User: The target is the calponin-homology domain of the Drosophila melanogaster protein Sickie, and the binder is a nanobody.

Target sequence: RDYAEIYTDWANYYLERAKSKRKVTDLSADCRDGLLLAEVIEAVTSFKVPDLVKKPKNQQQMFDNVNSCLHVLRSQSVGGLENITTNDICAGRLKAVLALFFALSRFKQ

Starting nanobody: QLQLVESGGGLVQAGGSMRLSCAASRNVEDAVDGWHRQAPGKQRELVAKISFRRTNYADSVKGRFTISRDNTKNTVYLQMNSLKVEDTAVYYCAAHFFAEEQDYWGQGTQVTVSS

Structure prediction before any mutation:
């Protein structure tokens, strides 16, 4: 099964329900700035990700956004995040992004 | 644990219509939900599936059957129109959760299409 396609459709389902103007077209690439990921987290779980840089100008600001996303999930006891790093998500590493969405979808259930 | 209970099957004349319902014991919004069927002496086959906003159909039922989902009632439907004798089978509801890698099945409901 193509889990990248599945989680793309899953994320877009919740983004549309949340009336977001964002649409996922490349799951791992679109998560790199942290803003899309934060919107998905809020749409799926209602957890708000604090202190986001709304227009990140460099990789450090994107890193800070993704780090805030992972921190919120860990603080809310979302399991399965032990081997996922902020750098992996910022690098667009598909396996790490899929592990993140697997953890998020399992938590939602 | 998830329980799926099919209903709405029975006897119908060829050319007729019937709606099957699958009541789930909990929310299945985050599953791929589907209807399968098994005719006597044949293998079980996928009829229709719904994944979030996508639907897929077996070629033999395209344009005649429609799958839908009401998440407020935890219910999946199969609307069957223009029924043919070859649609006669036991119809099973199924749900597959990606996060569990688990398939759940109902007990089945008989659909018999008479000529």
């Amino acid at each position: 099964r193509d889990y990248a396609e599945i989680y793309t459709d899953w994320a877009n389902y919740y983004l549309e329900r949340a009336k977001s103007k964002r649409k996922v077209t490349d799951l791992s690439a679109d998560c790199r700035d942290g803003l899309l990921l934060a919107e998905v987290i809020e749409a799926v779980t209602s957890f708000k990700v604090p202190d986001l840089v709304k227009k990140p100008k460099n990789q450090q600001q994107m890193f800070d956004n993704v780090n805030s996303c992972l921190h919120v999930l860990r603080s809310q006891s979302v399991g399965g995040l032990e081997n996922i790093t902020t750098n992996d998500i910022c690098a667009g590493r598909l396996k790490a992004v899929l592990a993140l969405f697997f953890a998020l979808s399992r938590f939602k259930q | 644990q998830l329980q799926l209970v099919e209903s709405g099957g029975g006897l119908v004349q060829a050319g007729g219509s019937m709606r099957l319902s699958c009541a789930a014991s909990r929310n299945v919004e985050d599953a791929v939900d589907g209807w399968h069927r098994q005719a006597p002496g044949k293998q079980r086959e996928l009829v229709a599936k719904i994944s979030f906003r996508r639907t897929n159909y077996a070629d033999s039922v395209k344009g005649r059957f429609t799958i839908s989902r009401d998440n407020t009632k935890n219910t999946v439907y199969l609307q069957m129109n223009s029924l043919k004798v070859e649609d006669t089978a036991v119809y099973y509801c199924a749900a597959h959760f990606f996060a569990e890698e688990q398939d759940y099945w109902g007990q089945g409901t008989q659909v018999t299409v008479s000529s």

What does the site look like?

Reply: It is mostly helical. The target's Tyr3, Ile6, Tyr7, Trp10, Tyr13 and Tyr14 lie among charged residues, including Glu5, Asp9, Glu16, Arg17 and Lys108. Numbering is sequential along each chain, with no antibody scheme. All structures and outcomes here are computed, and none is confirmed by experiment.

User: How do the binder substitutions Phe52 to Leu, Arg53 to Ile and His96 to Phe together affect the bound state?

Reply: They are predicted to destabilise it. In CDR2, Phe52 originally rests against the target's Asp9, Trp10 and Tyr13, and Arg53 pairs with target Glu16. In CDR3, His96 hydrogen-bonds to target Arg1. The variant has no reliable pose, and this comparison cannot apportion blame.

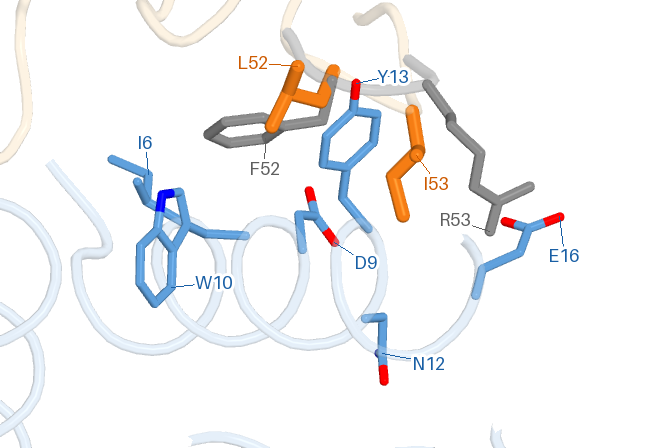
Phe52 to Leu and Arg53 to Ile, old side chains gray and new orange, with target Trp10, Tyr13 and Glu16 in blue. Here and below, any dashes link polar atoms that lie close in one sampled model; only those that persist from model to model count as bonds in the text.

User: Should Asp30 to Asn, Phe97 to Leu and Phe98 to Pro go into affinity maturation together?

Reply: No; the set seems to undermine predicted binding. Asp30 in CDR1 hydrogen-bonds to target Trp10 and Tyr14 and pairs with Lys108. In CDR3, Phe97 meets target Gln109, and Phe98 meets Tyr3 and Ile6. Losing the charge may matter, but the variant's placement is uncertain.

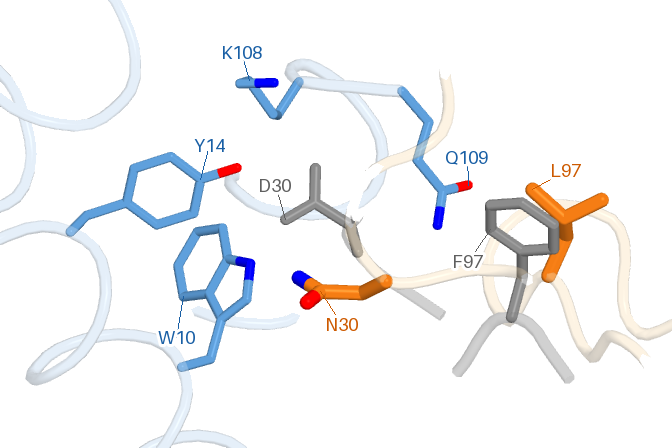
Asp30 to Asn and Phe97 to Leu, overlaid on the earlier pose, with target Trp10, Tyr14, Lys108 and Gln109.

User: How would Phe52 to Leu alone change the interaction?

Reply: It is expected to weaken it. No dependable pose emerges, but leucine plausibly covers the target's Trp10 and Tyr13 less well than a flat ring does.

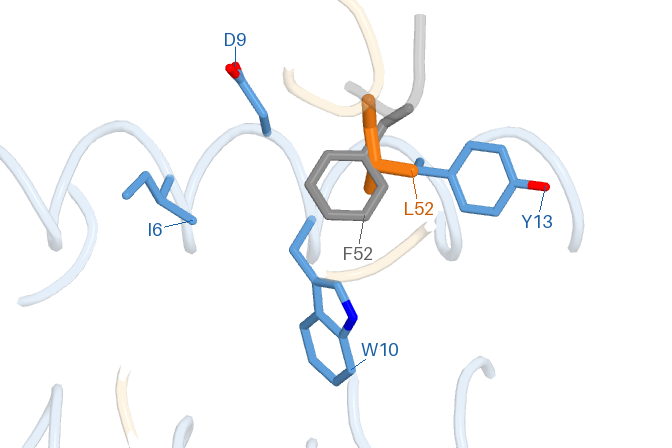
Phe52 to Leu with target Asp9, Trp10 and Tyr13.

User: Imagine the starting binder with only Arg54 to Glu. How would its affinity compare?

Reply: Predicted affinity is higher, making this variant the incumbent, the design to build on. This CDR2 position loses salt bridges to target Glu5 and Asp9 and puts a like charge near Asp9. However, binder Ser51 and the backbones of Phe52 and Arg53 gain hydrogen bonds to Asp9, which may outweigh the repulsion.

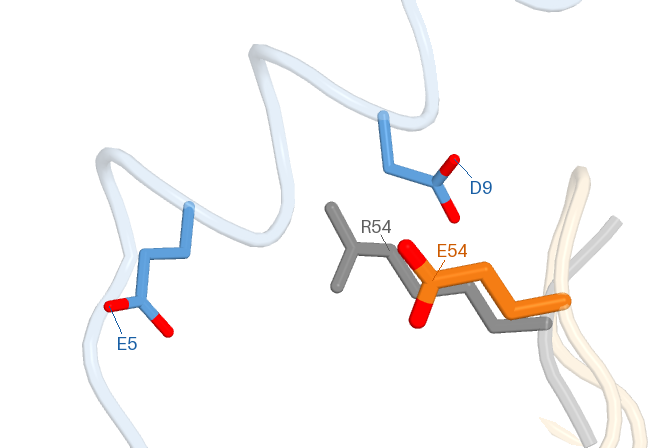
Arg54 to Glu with target Glu5 and Asp9.

User: Does Ala99 to Tyr reduce the incumbent's affinity?

Reply: Yes, predicted affinity falls. Ala99 in CDR3 sits against target Arg106. The tyrosine variant cannot be placed reliably, perhaps because the ring needs too much room.

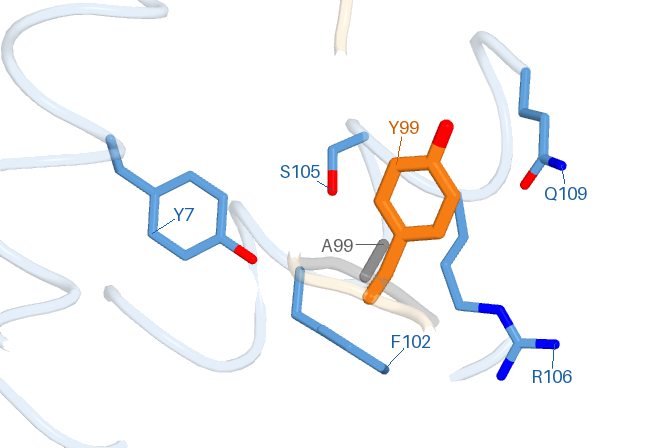
Ala99 to Tyr with target Ser105, Arg106 and Gln109.

User: Does Phe52 to Tyr weaken binding?

Reply: Yes, modelled binding is far weaker, and the pose becomes uncertain. Tyrosine adds only a hydroxyl, so the space beside target Trp10 and Tyr13 may tolerate little extra length or polarity.

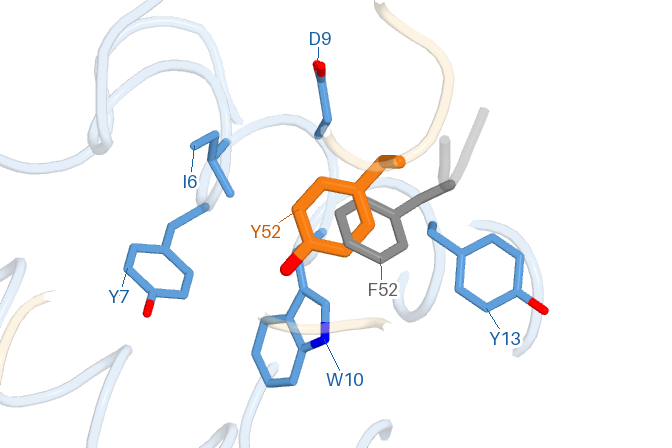
Phe52 to Tyr with target Asp9, Trp10 and Tyr13.

User: How would you characterise the impact of Phe52 to Arg on the bound state?

Reply: It is predicted to be greatly destabilised, with no trustworthy pose. A flexible, charged chain probably cannot reproduce phenylalanine's fit against the target's aromatic rings.

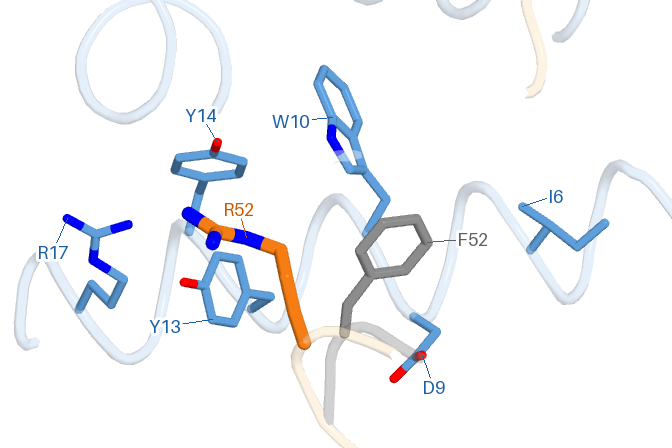
Phe52 to Arg, overlaid on the earlier pose, with target Trp10 and Tyr13.

User: Should Phe97 to His go into affinity maturation?

Reply: No; it seems to undermine predicted binding severely. Phe97 has no persistent target contact in the incumbent, and the variant's placement is unresolved, so contacts do not explain the loss.

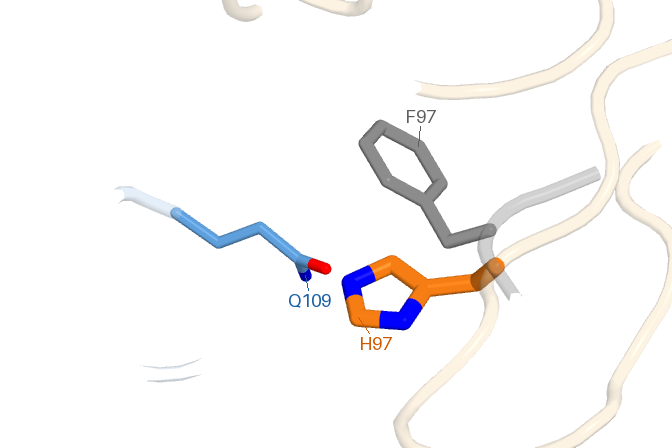
Phe97 to His, overlaid on the earlier pose, with target Gln109.

User: How would Phe52 to Leu change the interaction now that the binder carries Glu54?

Reply: It is expected to weaken it greatly, again without a settled pose. Hydrophobicity alone appears insufficient against target Trp10 and Tyr13 in either background.

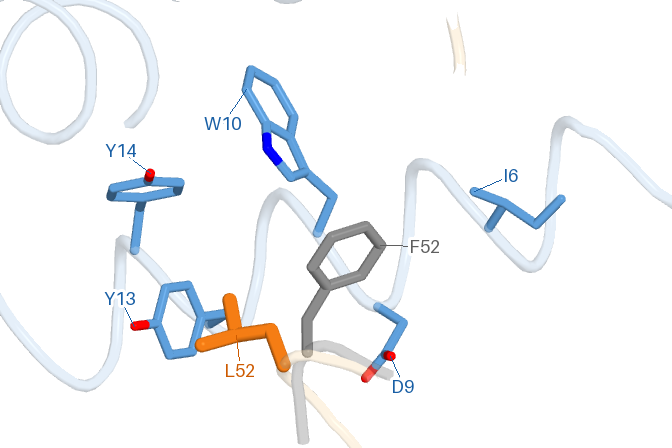
Phe52 to Leu, overlaid on the earlier pose, with target Trp10 and Tyr13.

User: Imagine a variant differing from the incumbent only by His96 to Phe. How would its affinity compare?

Reply: Predicted affinity is far higher, and it becomes the incumbent. His96 has no lasting target contact in the Glu54 background, whereas phenylalanine lies against target Arg1, Tyr3 and Ile6. Binder Phe98 also gains contact with target Tyr7, Trp10 and Ser105. Better nonpolar burial probably outweighs the loss of CDR2's backbone hydrogen bonds to Asp9. This substitution also belongs to the first losing trio, so a losing combination can contain a useful change.

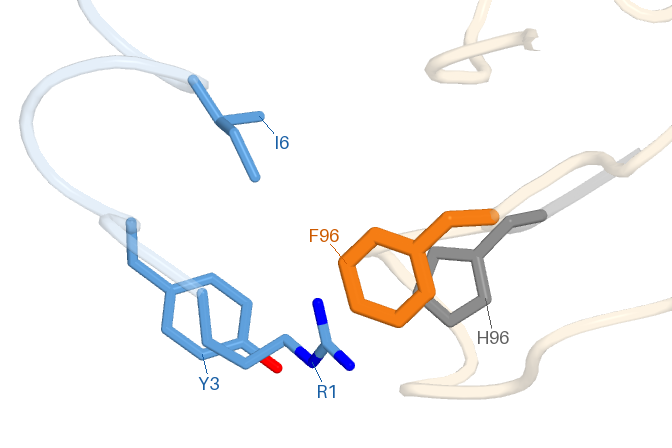
His96 to Phe with target Arg1, Tyr3 and Ile6.

User: Does Ser51 to Asp reduce the binder's affinity?

Reply: Yes, computed affinity drops sharply. Ser51 in CDR2 only grazes target Asp9 here. The variant lacks a reliable pose, but another carboxylate near Asp9, alongside binder Glu54, would plausibly be repelled.

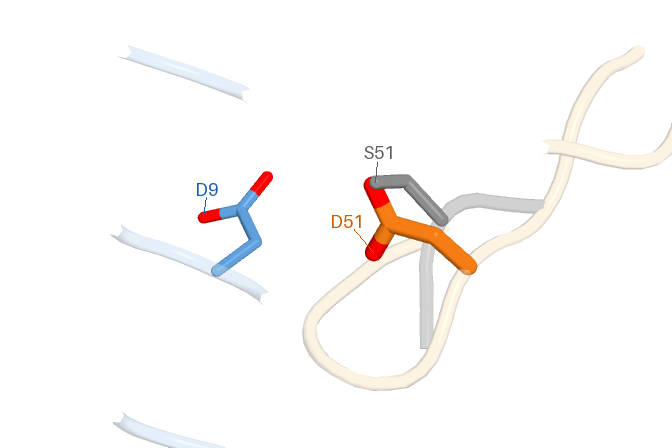
Ser51 to Asp, overlaid on the earlier pose, with target Asp9.

User: Does combining Glu54 to Arg, Phe97 to Ile and Phe98 to Pro weaken binding?

Reply: No, it strengthens predicted binding, and all three enter the incumbent. Arg54 replaces a like charge with salt bridges to target Glu5 and Asp9. Ile97 brushes target Gln109, while Pro98 keeps contact with Ile6 and Tyr7 but gives up Tyr3, Trp10 and Ser105. Elsewhere, binder Ser51 settles against Asp9 and binder Glu100 hydrogen-bonds to Gln109. No single substitution can take the credit.

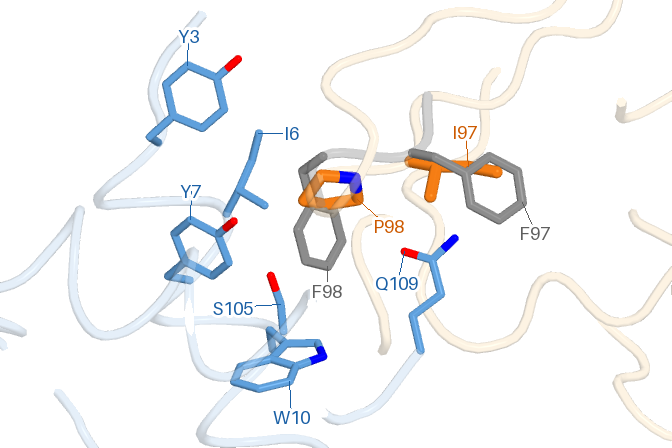
Phe98 to Pro and Phe97 to Ile with target Ile6, Tyr7 and Gln109.

User: What does Ile97 to Asn do to the bound state?

Reply: The modelled bound state is strongly destabilised, leaving no clear pose. Isoleucine's faint contact with target Gln109 hardly explains that. Since histidine also fares badly here, a nonpolar residue may support the shape of CDR3.

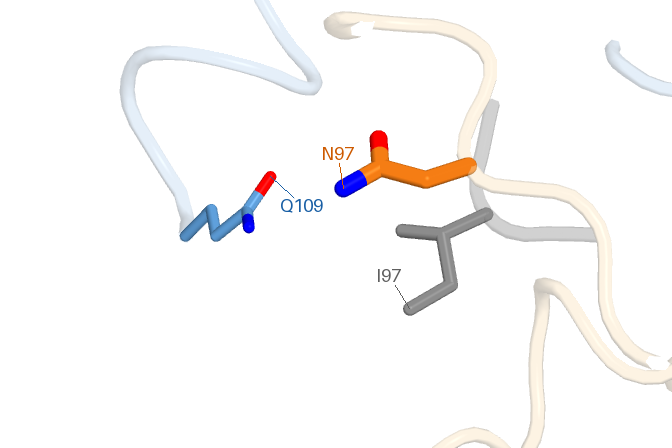
Ile97 to Asn, overlaid on the earlier pose, with target Gln109.

User: Should Ser51 to Arg go into affinity maturation?

Reply: No; predicted binding suffers badly. Serine hydrogen-bonds to target Asp9, while arginine forms salt bridges with Glu5 and Asp9 and touches Ile6. Those favourable-looking contacts do not explain the loss, though a small hydrogen-bonding residue may simply fit better.

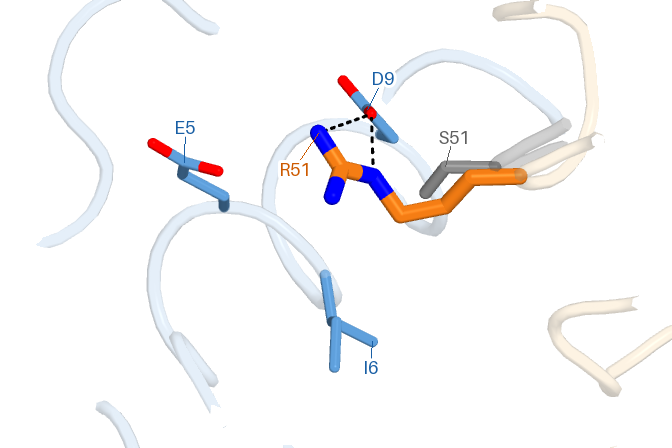
Ser51 to Arg with target Glu5, Ile6 and Asp9.

User: How would Phe52 to Arg change the interaction in this incumbent?

Reply: It is expected to weaken it greatly, with placement again uncertain. The altered CDR3 apparently cannot compensate for removing the ring from target Asp9, Trp10 and Tyr13.

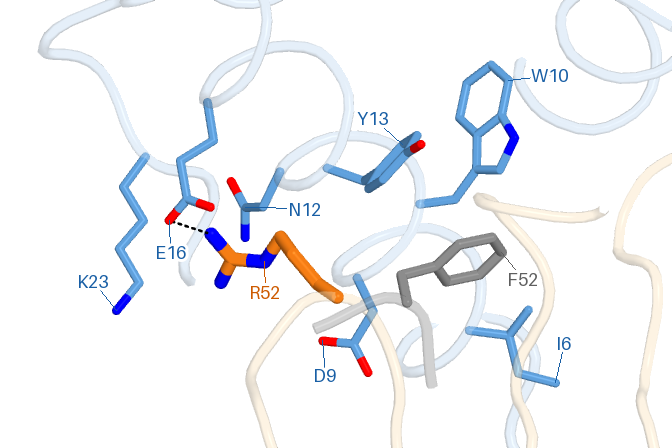
Phe52 to Arg with target Asp9, Trp10 and Tyr13.

User: Imagine the incumbent with only Arg54 to Leu. How would its affinity compare?

Reply: Predicted affinity is lower, so Arg54 stays. Leucine touches target Asp9 but loses the salt bridges, and binder Asp30 loses its pairing with target Lys108. CDR2's backbone hydrogen bonds to Asp9 return, apparently without compensating. Given glutamate's earlier gain, the preference at 54 probably depends on the surrounding interface.

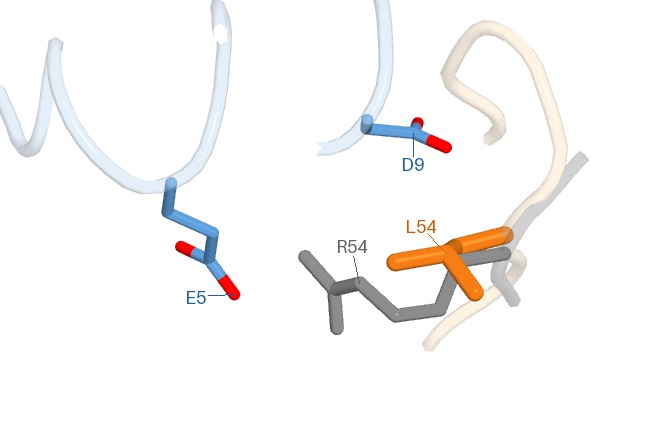
Arg54 to Leu with target Glu5 and Asp9.

User: Which design is best overall?

Reply: The incumbent, with far better predicted binding than the start. Its net substitutions are His96 to Phe, Phe97 to Ile and Phe98 to Pro.

Final sequence: QLQLVESGGGLVQAGGSMRLSCAASRNVEDAVDGWHRQAPGKQRELVAKISFRRTNYADSVKGRFTISRDNTKNTVYLQMNSLKVEDTAVYYCAAFIPAEEQDYWGQGTQVTVSS

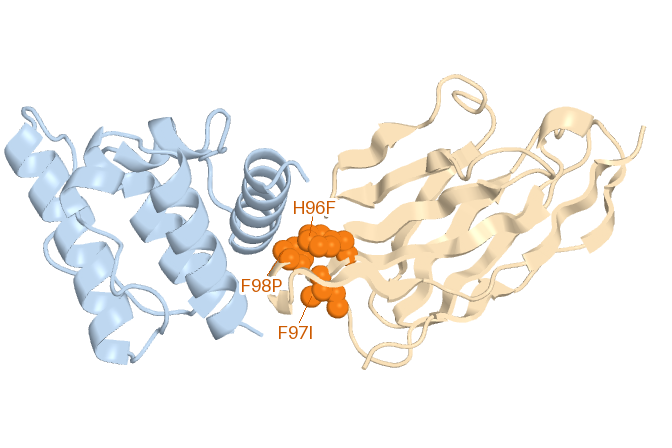
The final complex, target pale blue and binder pale orange, with side chains that differ from the start as orange spheres.

User: What does this target want from a binder?

Reply: The predictions favour phenylalanine at binder position 52, against target Trp10 and Tyr13, and at 96, against Arg1, Tyr3 and Ile6. They also favour a small hydrogen-bonding serine at 51, a nonpolar residue at 97 and a compact alanine at 99. Pro98 is supported only in combination, and Arg54's advantage beside target Glu5 and Asp9 appears to depend on context.

Around this core, binder Glu29, Asp30, Arg53 and Asp103 pair with target Arg17, Lys108, Glu16 and Arg1 respectively, though none is varied alone. The predictions argue against Leu, Tyr or Arg at 52, either charge at 51, polar residues at 97, Tyr at 99 and Leu at 54.